# Side-chain swaps in a nanobody against molybdopterin converting factor 2

Target, molybdopterin converting factor 2 (subunit 1) from Legionellaceae: MYEYQLIEFSSERKEIQLVSNKSNLQQILAEFYKEKYEQLFDEEGCSKGYISVFINSKQMTSTKDITLRSNDEICIVASISGG

Starting nanobody: QVQLQESGGGLVQAGGSLRLSCAASGITSDILVVAWYRQTPGKQRERIAIIFVDGNTEYVDSVKGRFTISRDDAKNTMYLQMNSLIPEDTAVYYCNLDVFINRRTRQFWGRGTQVTVSS

Co-folded model of the target and the binder:
Amino acid sequence: MYEYQLIEFSSERKEIQLVSNKSNLQQILAEFYKEKYEQLFDEEGCSKGYISVFINSKQMTSTKDITLRSNDEICIVASISGG
Amino acid sequence: QVQLQESGGGLVQAGGSLRLSCAASGITSDILVVAWYRQTPGKQRERIAIIFVDGNTEYVDSVKGRFTISRDDAKNTMYLQMNSLIPEDTAVYYCNLDVFINRRTRQFWGRGTQVTVSS
């Protein structure tokens, strides 16, 4: 089992420890978000709307073909325009 | 080391305005999120305004249309313009940063500045 730290900036700041047997980023995010995954990402792993993904502080343009290691940090910034 | 210093708080009459500033020193890395929180005694801090890394802003309903968050990256300073103040705005106001340091997200807080709105 791998452990990841997820930090999500949305309506509030959430810090969540993820435990998974997956190391592929798309699989990890699909496992965490479940039905909501398709609301956040398209079929190519690109984020929809104002969603930014950072892995260990490095911004990703797509979640496709990214492999994580245990203790990696996943940072999701999900802003909603019109504040 | 990162340090945050708030200023601009004080006593103001209802309907008045204040401009809070937050000067950041020791920032050598990318700023991910800038936010203002407020807290009344015995309650949890509440995030009232935020600027995300993409520049978009959000506000809680109780301040929307009255408060404006902004930042000046050249001065490493964040602002909160507070207009049409009401007694319910009385609180300690804190600025907050999330910064990437050593490939990790690190959260920093200012010491807080008191805002008191009298009727």
């Amino acid at each position: 089992m791998y452990e990841y730290q997820l930090i999500e900036f949305s309506s509030e700041r959430k810090e969540i420890q993820l435990v998974s047997n997956k190391s592929n980023l798309q699989q990890i995010l699909a496992e965490f978000y479940k039905e909501k995954y398709e609301q956040l990402f398209d079929e190519e792993g690109c984020s929809k709307g104002y969603i930014s993904v950072f892995i260990n502080s490095k911004q990703m343009t797509s979640t496709k073909d990214i492999t994580l290691r245990s203790n990696d940090e996943i940072c999701i910034v999900a802003s909603i325009s019109g504040g | 080391q990162v340090q945050l210093q708030e200023s601009g708080g004080g006593l103001v009459q209802a309907g008045g305005s204040l401009r809070l500033s937050c000067a950041a020193s020791g920032i050598t890395s990318d700023i991910l999120v800038v936010a203002w929180y407020r807290q009344t005694p015995g309650k949890q801090r509440e995030r009232i305004a935020i600027i995300f890394v993409d520049g978009n802003t959000e506000y809680v309903d109780s301040v929307k249309g009255r408060f404006t968050i902004s930042r000046d990256d050249a001065k490493n300073t964040m602002y909160l313009q507070m207009n049409s103040l009401i007694p319910e705005d009385t609180a300690v106001y804190y600025c907050n940063l999330d910064v990437f340091i050593n490939r990790r997200t690190r959260q920093f807080w200012g010491r807080g500045t008191q805002v008191t709105v009298s009727s």

The site centered on a strand surface carrying the target's Ile7, Phe9, Phe54 and Val77, bordered by its Arg13, Glu73 and a loop around Ser79. Residues are numbered sequentially along each chain, not by an antibody scheme.

All structures were computed, and every change in binding reflects a model's rating of the predicted interface rather than a measurement. Each design was built on and compared with the best so far, called the baseline.

## Design 1: p.Asp30Arg

The binder's Asp30, in CDR1, had no stable contact with the target. With arginine, the prediction was essentially unchanged, and the baseline stood. The new side chain only grazed the target's Phe54 and Gln59, probably too lightly to matter.

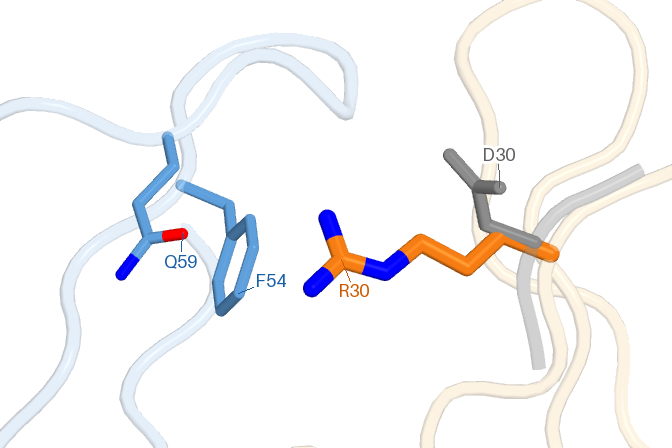
The p.Asp30Arg swap with target Phe54 and Gln59; close-ups show the old side chain in gray, the new in orange and target residues in blue. In every panel, a dashed line is a polar contact in that particular model; the text counts only contacts that most of the models share.

## Design 2: p.Val53Met

In CDR2, Val53 rested against the target's Phe54 and Val77. Methionine came out level in the prediction and was not kept. It merely brushed Phe54, while the binder's Glu58 gained packing on target Ile80. Flexible length alone apparently offered no advantage.

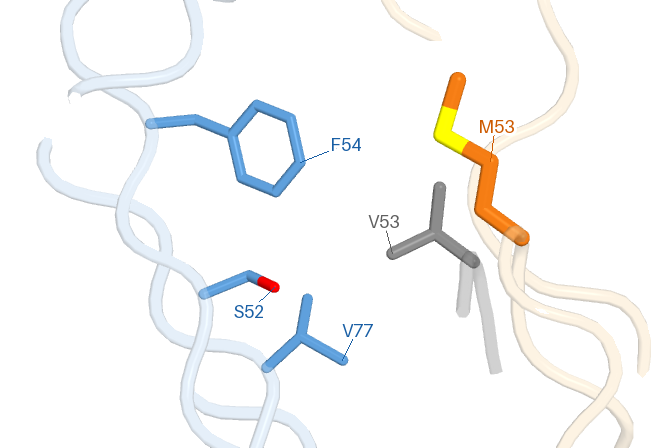
The p.Val53Met swap with target Ser52, Phe54 and Val77.

## Design 3: p.Gln107Trp

Gln107, in CDR3, lay against the target's Arg13. Tryptophan was inferior by the score and was dropped. It still packed on Arg13, and the binder's Glu58 picked up target Ile80, so the contacts did not explain the loss.

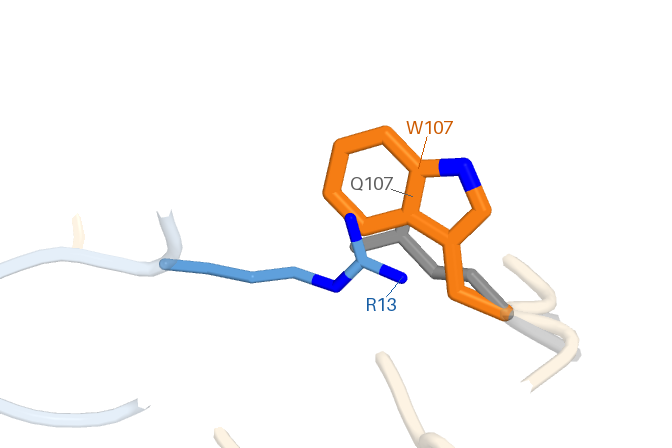
The p.Gln107Trp swap with target Arg13.

## Design 4: p.Leu32Phe/p.Phe100Gly

Leu32 in CDR1 touched the target's Phe9 and Phe54, and Phe100 in CDR3 covered its Phe54 and Ser57. The pair came out far behind in the prediction and was discarded. The model could not place the binder reliably. Glycine may have left a cavity, or the new ring at 32 may have crowded the interface.

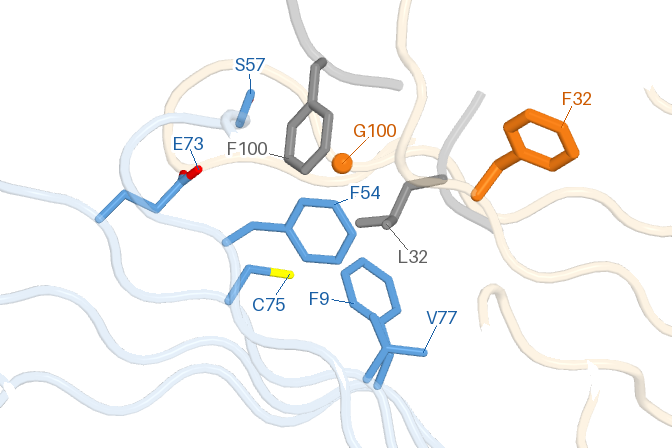
The p.Leu32Phe/p.Phe100Gly swaps with target Phe9, Phe54, Ser57, Glu73, Cys75 and Val77.

## Design 5: p.Val53Phe

The binder's Val53 packed on the target's Phe54 and Val77. The phenylalanine design was predicted to bind more tightly and became the baseline. Its ring kept both contacts and reached target Ser52. A rigid, flat side chain probably covered this largely hydrophobic patch better than small valine or flexible methionine.

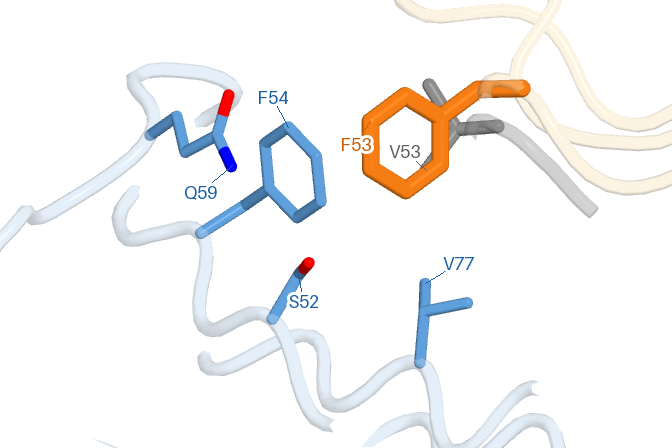
The p.Val53Phe swap with target Ser52, Phe54, Gln59 and Val77.

## Design 6: p.Asp98Ile/p.Gln107Trp

Asp98, in CDR3, packed on the target's Phe9 and Arg13 and formed a salt bridge with the latter, which Gln107 also touched. The result was a large predicted loss, and neither swap was kept. No dependable pose emerged. Losing the charge pair was a plausible cause, but tryptophan had already scored poorly alone.

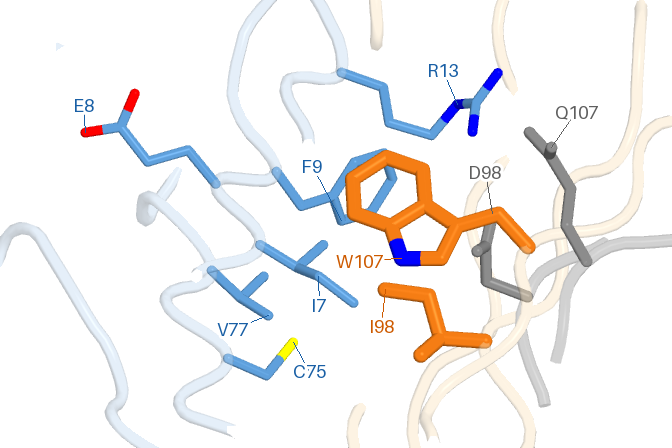
The p.Asp98Ile/p.Gln107Trp swaps with target Ile7, Glu8, Phe9, Arg13, Cys75 and Val77.

## Design 7: p.Val33Ile

Val33, in CDR1, sat against the target's Phe9. Isoleucine was expected neither to help nor to hurt, so valine stayed. The slightly larger side chain met the same ring and found no new partner.

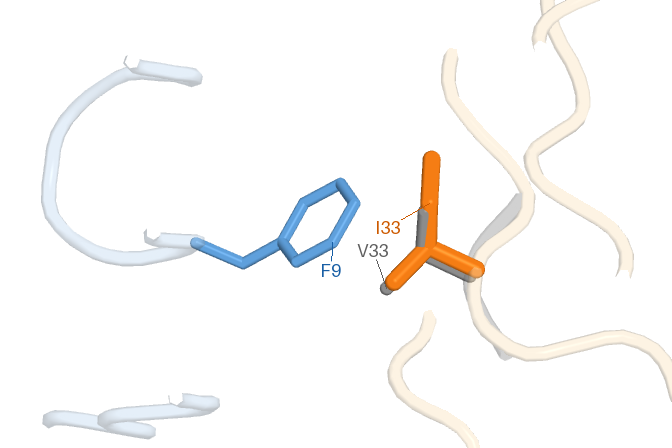
The p.Val33Ile swap with target Phe9.

## Design 8: p.Phe100Tyr/p.Thr105Asn

The binder's Phe100 contacted the target's Phe54 and Ser57. Thr105, also in CDR3, packed on target Ile7 and hydrogen-bonded to Glu73 through both backbone and side chain. The design was far inferior by the score and was set aside. Its placement was uncertain. Both swaps added polarity near hydrophobic target residues, a possible cost that could not be assigned to either.

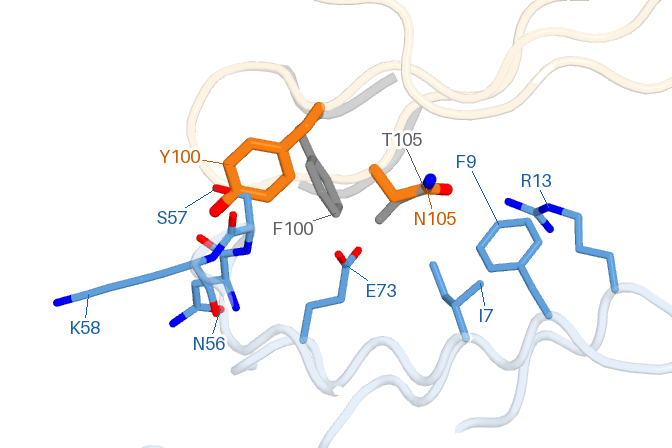
The p.Phe100Tyr/p.Thr105Asn variant laid onto the earlier design's pose, with target Ile7, Phe9, Arg13, Asn56, Ser57, Lys58 and Glu73.

## Design 9: p.Asn56Ser

In this baseline, the binder's Asn56, in CDR2, only skimmed the target's Ser79. Serine left predicted binding about the same and was not adopted. It hydrogen-bonded to Ser79, suggesting that either small polar residue could serve beside this loop.

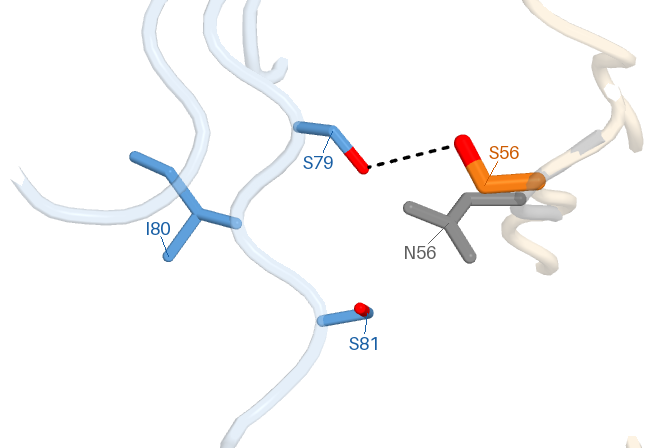
The p.Asn56Ser swap with target Ser79, Ile80 and Ser81.

## Design 10: p.Thr105Val

The binder's Thr105 touched the target's Ile7 and made backbone and side-chain hydrogen bonds to its Glu73. Valine came out ahead in the prediction and joined Phe53 in the baseline. It kept the backbone bond and packed on Ile7, Glu73 and Cys75. Exchanging a hydroxyl for a methyl preserves the branched shape, so nonpolar packing was likely worth more here than the lost side-chain bond.

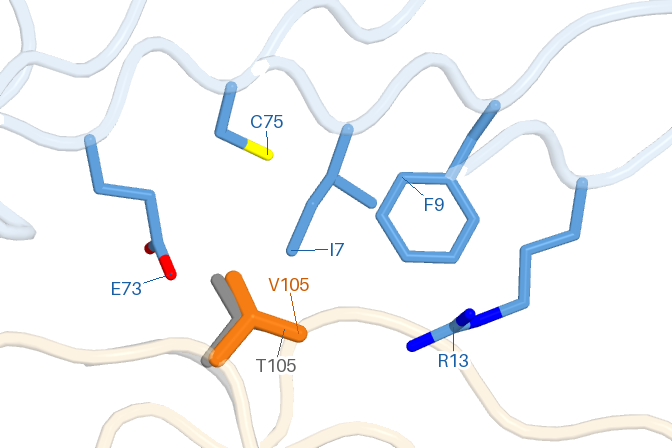
The p.Thr105Val swap with target Ile7, Phe9, Arg13, Glu73 and Cys75.

## Design 11: p.Val33Tyr/p.Asn56Ile

The binder's Val33 packed on target Phe9, while its Asn56 now hydrogen-bonded to the target's Ser79 and Gly83 backbone. The combination was predicted to bind much more weakly and was rejected. Tyr33 still met Phe9, and the binder's Asp98 gained packing on target Arg13, but Ile56 lay against Ser79 without those hydrogen bonds. Their loss, tyrosine's bulk or both could have been responsible.

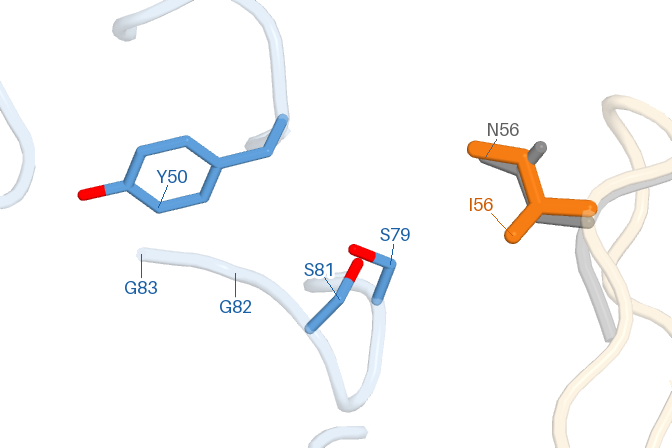
The p.Asn56Ile swap with target Tyr50, Ser79, Ser81, Gly82 and Gly83.

## Design 12: p.Asp98Trp/p.Arg103Glu

The binder's Asp98 touched target Phe9 and paired with Arg13, and Arg103 in CDR3 leaned on the target's Asn56. These swaps were expected to hurt badly and were not retained. The model found no convincing arrangement. The salt bridge had again been removed, though added bulk and the charge reversal at 103 may also have contributed.

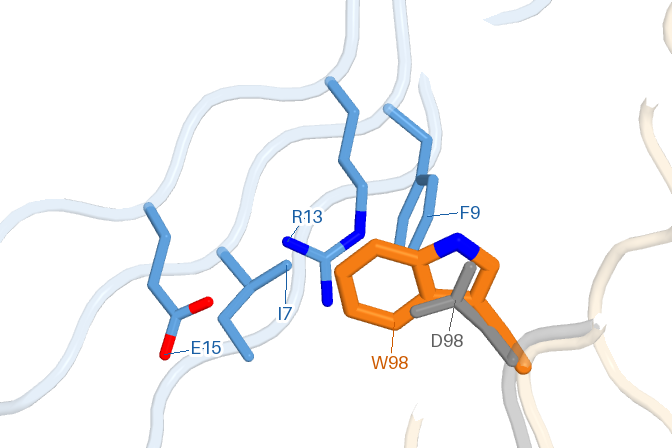
The p.Asp98Trp swap, with the variant laid onto the earlier design's pose, and target Ile7, Phe9, Arg13 and Glu15.

## Design 13: p.Val33Ile

The binder's Val33, still against target Phe9, was exchanged for isoleucine in the baseline that now carried Val105. The prediction again hardly moved, and valine remained. Phe9 was still the only partner, so the two branched residues appeared interchangeable.

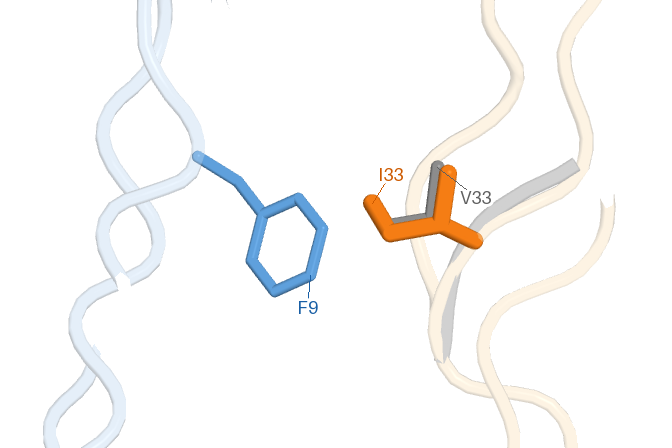
The p.Val33Ile swap with target Phe9.

## Design 14: p.Leu32Ile/p.Glu58Arg

The binder's Leu32 contacted the target's Phe9 and Phe54. Glu58, in CDR2, packed on target Ile80 and hydrogen-bonded to its backbone. The pair brought a predicted gain, and both entered the baseline. Ile32 touched only Phe9, and Arg58 hydrogen-bonded to target Ser81. The binder's Asp54 also gained a hydrogen bond to target Ser79, and its Asn56 packed on Ile80. A better fit along this loop may have helped, but neither swap was tested alone.

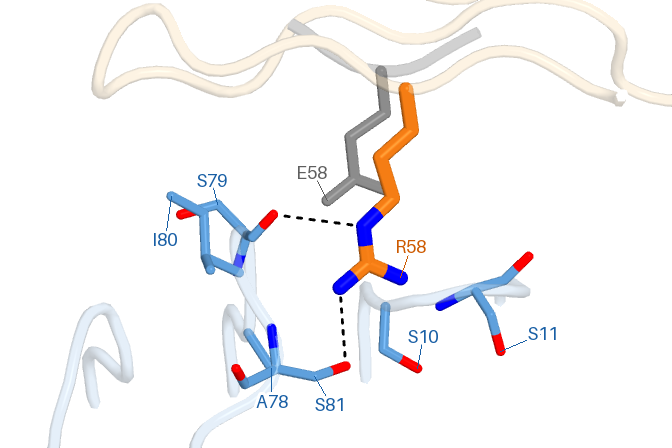
The p.Glu58Arg swap with target Ser10, Ser11, Ala78, Ser79, Ile80 and Ser81.

## Design 15: p.Arg104Asp

Arg104, in CDR3, packed on the target's Glu73 and hydrogen-bonded to its Asn56 and Asn71 backbone. Aspartate fell far behind in the prediction, so arginine stayed. The swap gave up those contacts and put a negative charge near Glu73, probably causing repulsion. The binder's Asn56 also lost its packing on target Ile80. New hydrogen bonds from that asparagine to the target's Ser79 backbone, and from the binder's Asn102 and Arg103 backbones to target Ser57, did not compensate.

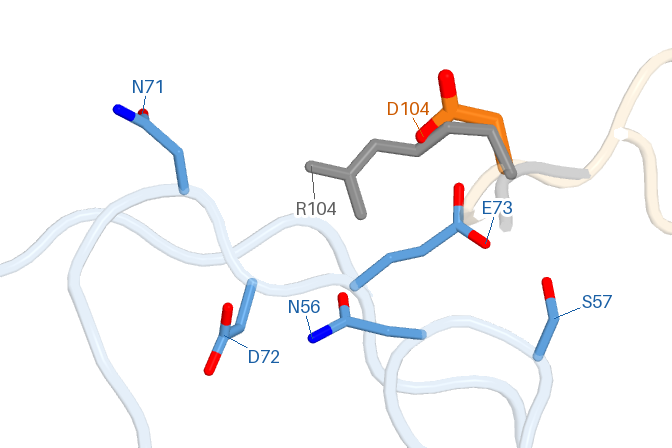
The p.Arg104Asp swap with target Asn56, Ser57, Asn71, Asp72 and Glu73.

## Design 16: p.Arg58Gln

The binder's Arg58 hydrogen-bonded to target Ser81. Glutamine was comparable by the score, and the baseline was unchanged. It bonded to the target's Ser79 backbone instead, suggesting that this position did not need a positive charge.

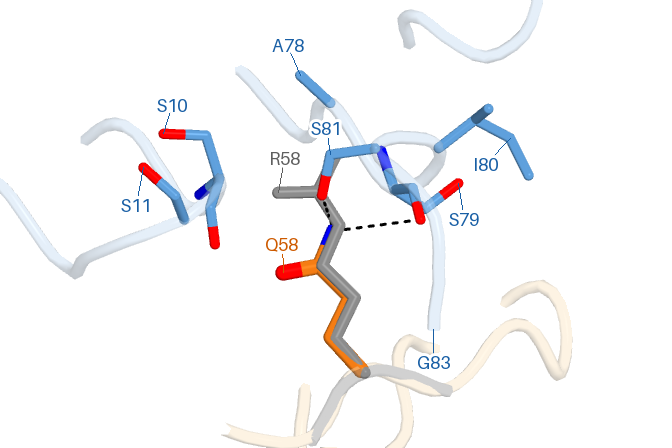
The p.Arg58Gln swap with target Ser10, Ser11, Ala78, Ser79, Ile80, Ser81 and Gly83.

## Design 17: p.Asp98Leu

The binder's Asp98 packed on target Phe9 and held the salt bridge to Arg13. Leucine produced a large predicted loss and was discarded. The complex had no reliable pose. This swap isolated position 98: leucine is close to aspartate in size but uncharged, so the charge pair was probably what mattered, consistent with the isoleucine and tryptophan designs.

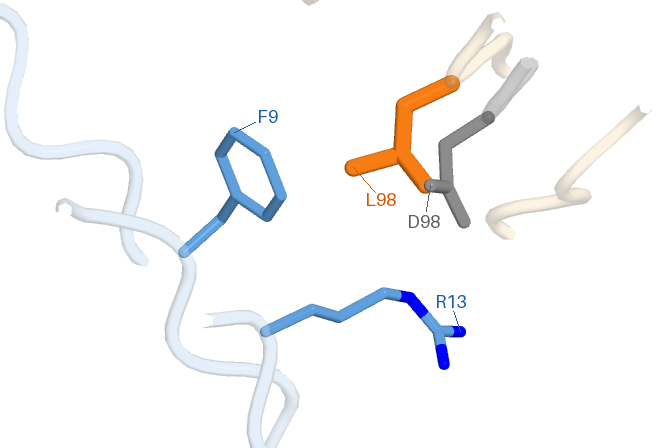
The p.Asp98Leu swap with target Phe9 and Arg13.

## The resulting design

The best was design 14, carrying p.Leu32Ile/p.Val53Phe/p.Glu58Arg/p.Thr105Val. It came out far ahead of the starting nanobody in the prediction, with a confidently modelled interface.

Final nanobody: QVQLQESGGGLVQAGGSLRLSCAASGITSDIIVVAWYRQTPGKQRERIAIIFFDGNTRYVDSVKGRFTISRDDAKNTMYLQMNSLIPEDTAVYYCNLDVFINRRVRQFWGRGTQVTVSS

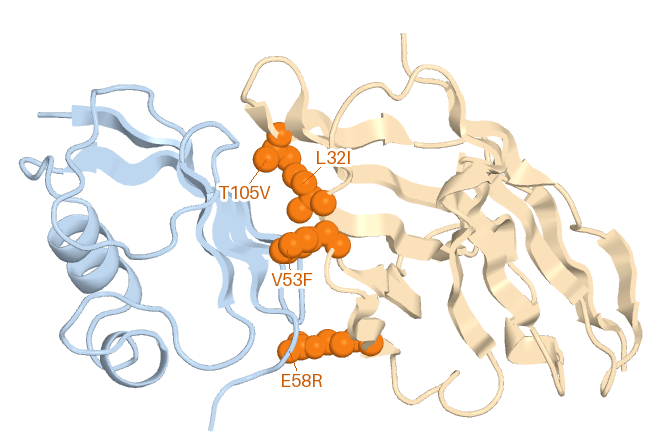
The whole final complex, with the target in pale blue, the binder in pale orange and side chains that differ from the start as orange spheres.

## What this target wants from a binder

The predictions favored a hydrophobic center: an aromatic ring at binder position 53 over the target's Phe54 and Val77, and valine at 105 against its Ile7, Phe9 and Cys75. Branched aliphatic residues at 32 and 33 suited target Phe9. The binder's Phe52 and Phe100 completed this surface, although the former was never varied and the latter was never varied alone.

At the rim, they favored aspartate at 98 opposite target Arg13 and arginine at 104 beside target Glu73. Along the target's Ser79 to Ser81 loop, hydrogen-bonding side chains fitted: asparagine or serine at 56, and arginine or glutamine at 58. The binder's Asp54 bonded to that loop, and its framework Arg47 to the backbone of target Ser10 and Ser11, but neither was tested.

The predictions argued most clearly against a hydrophobic residue at 98, an acid at 104 and tryptophan at 107. Phe32, Tyr33, Ile56, Gly100, Tyr100, Glu103 and Asn105 appeared in the binder only in poorly scoring pairs, so each remains suspect without being individually implicated.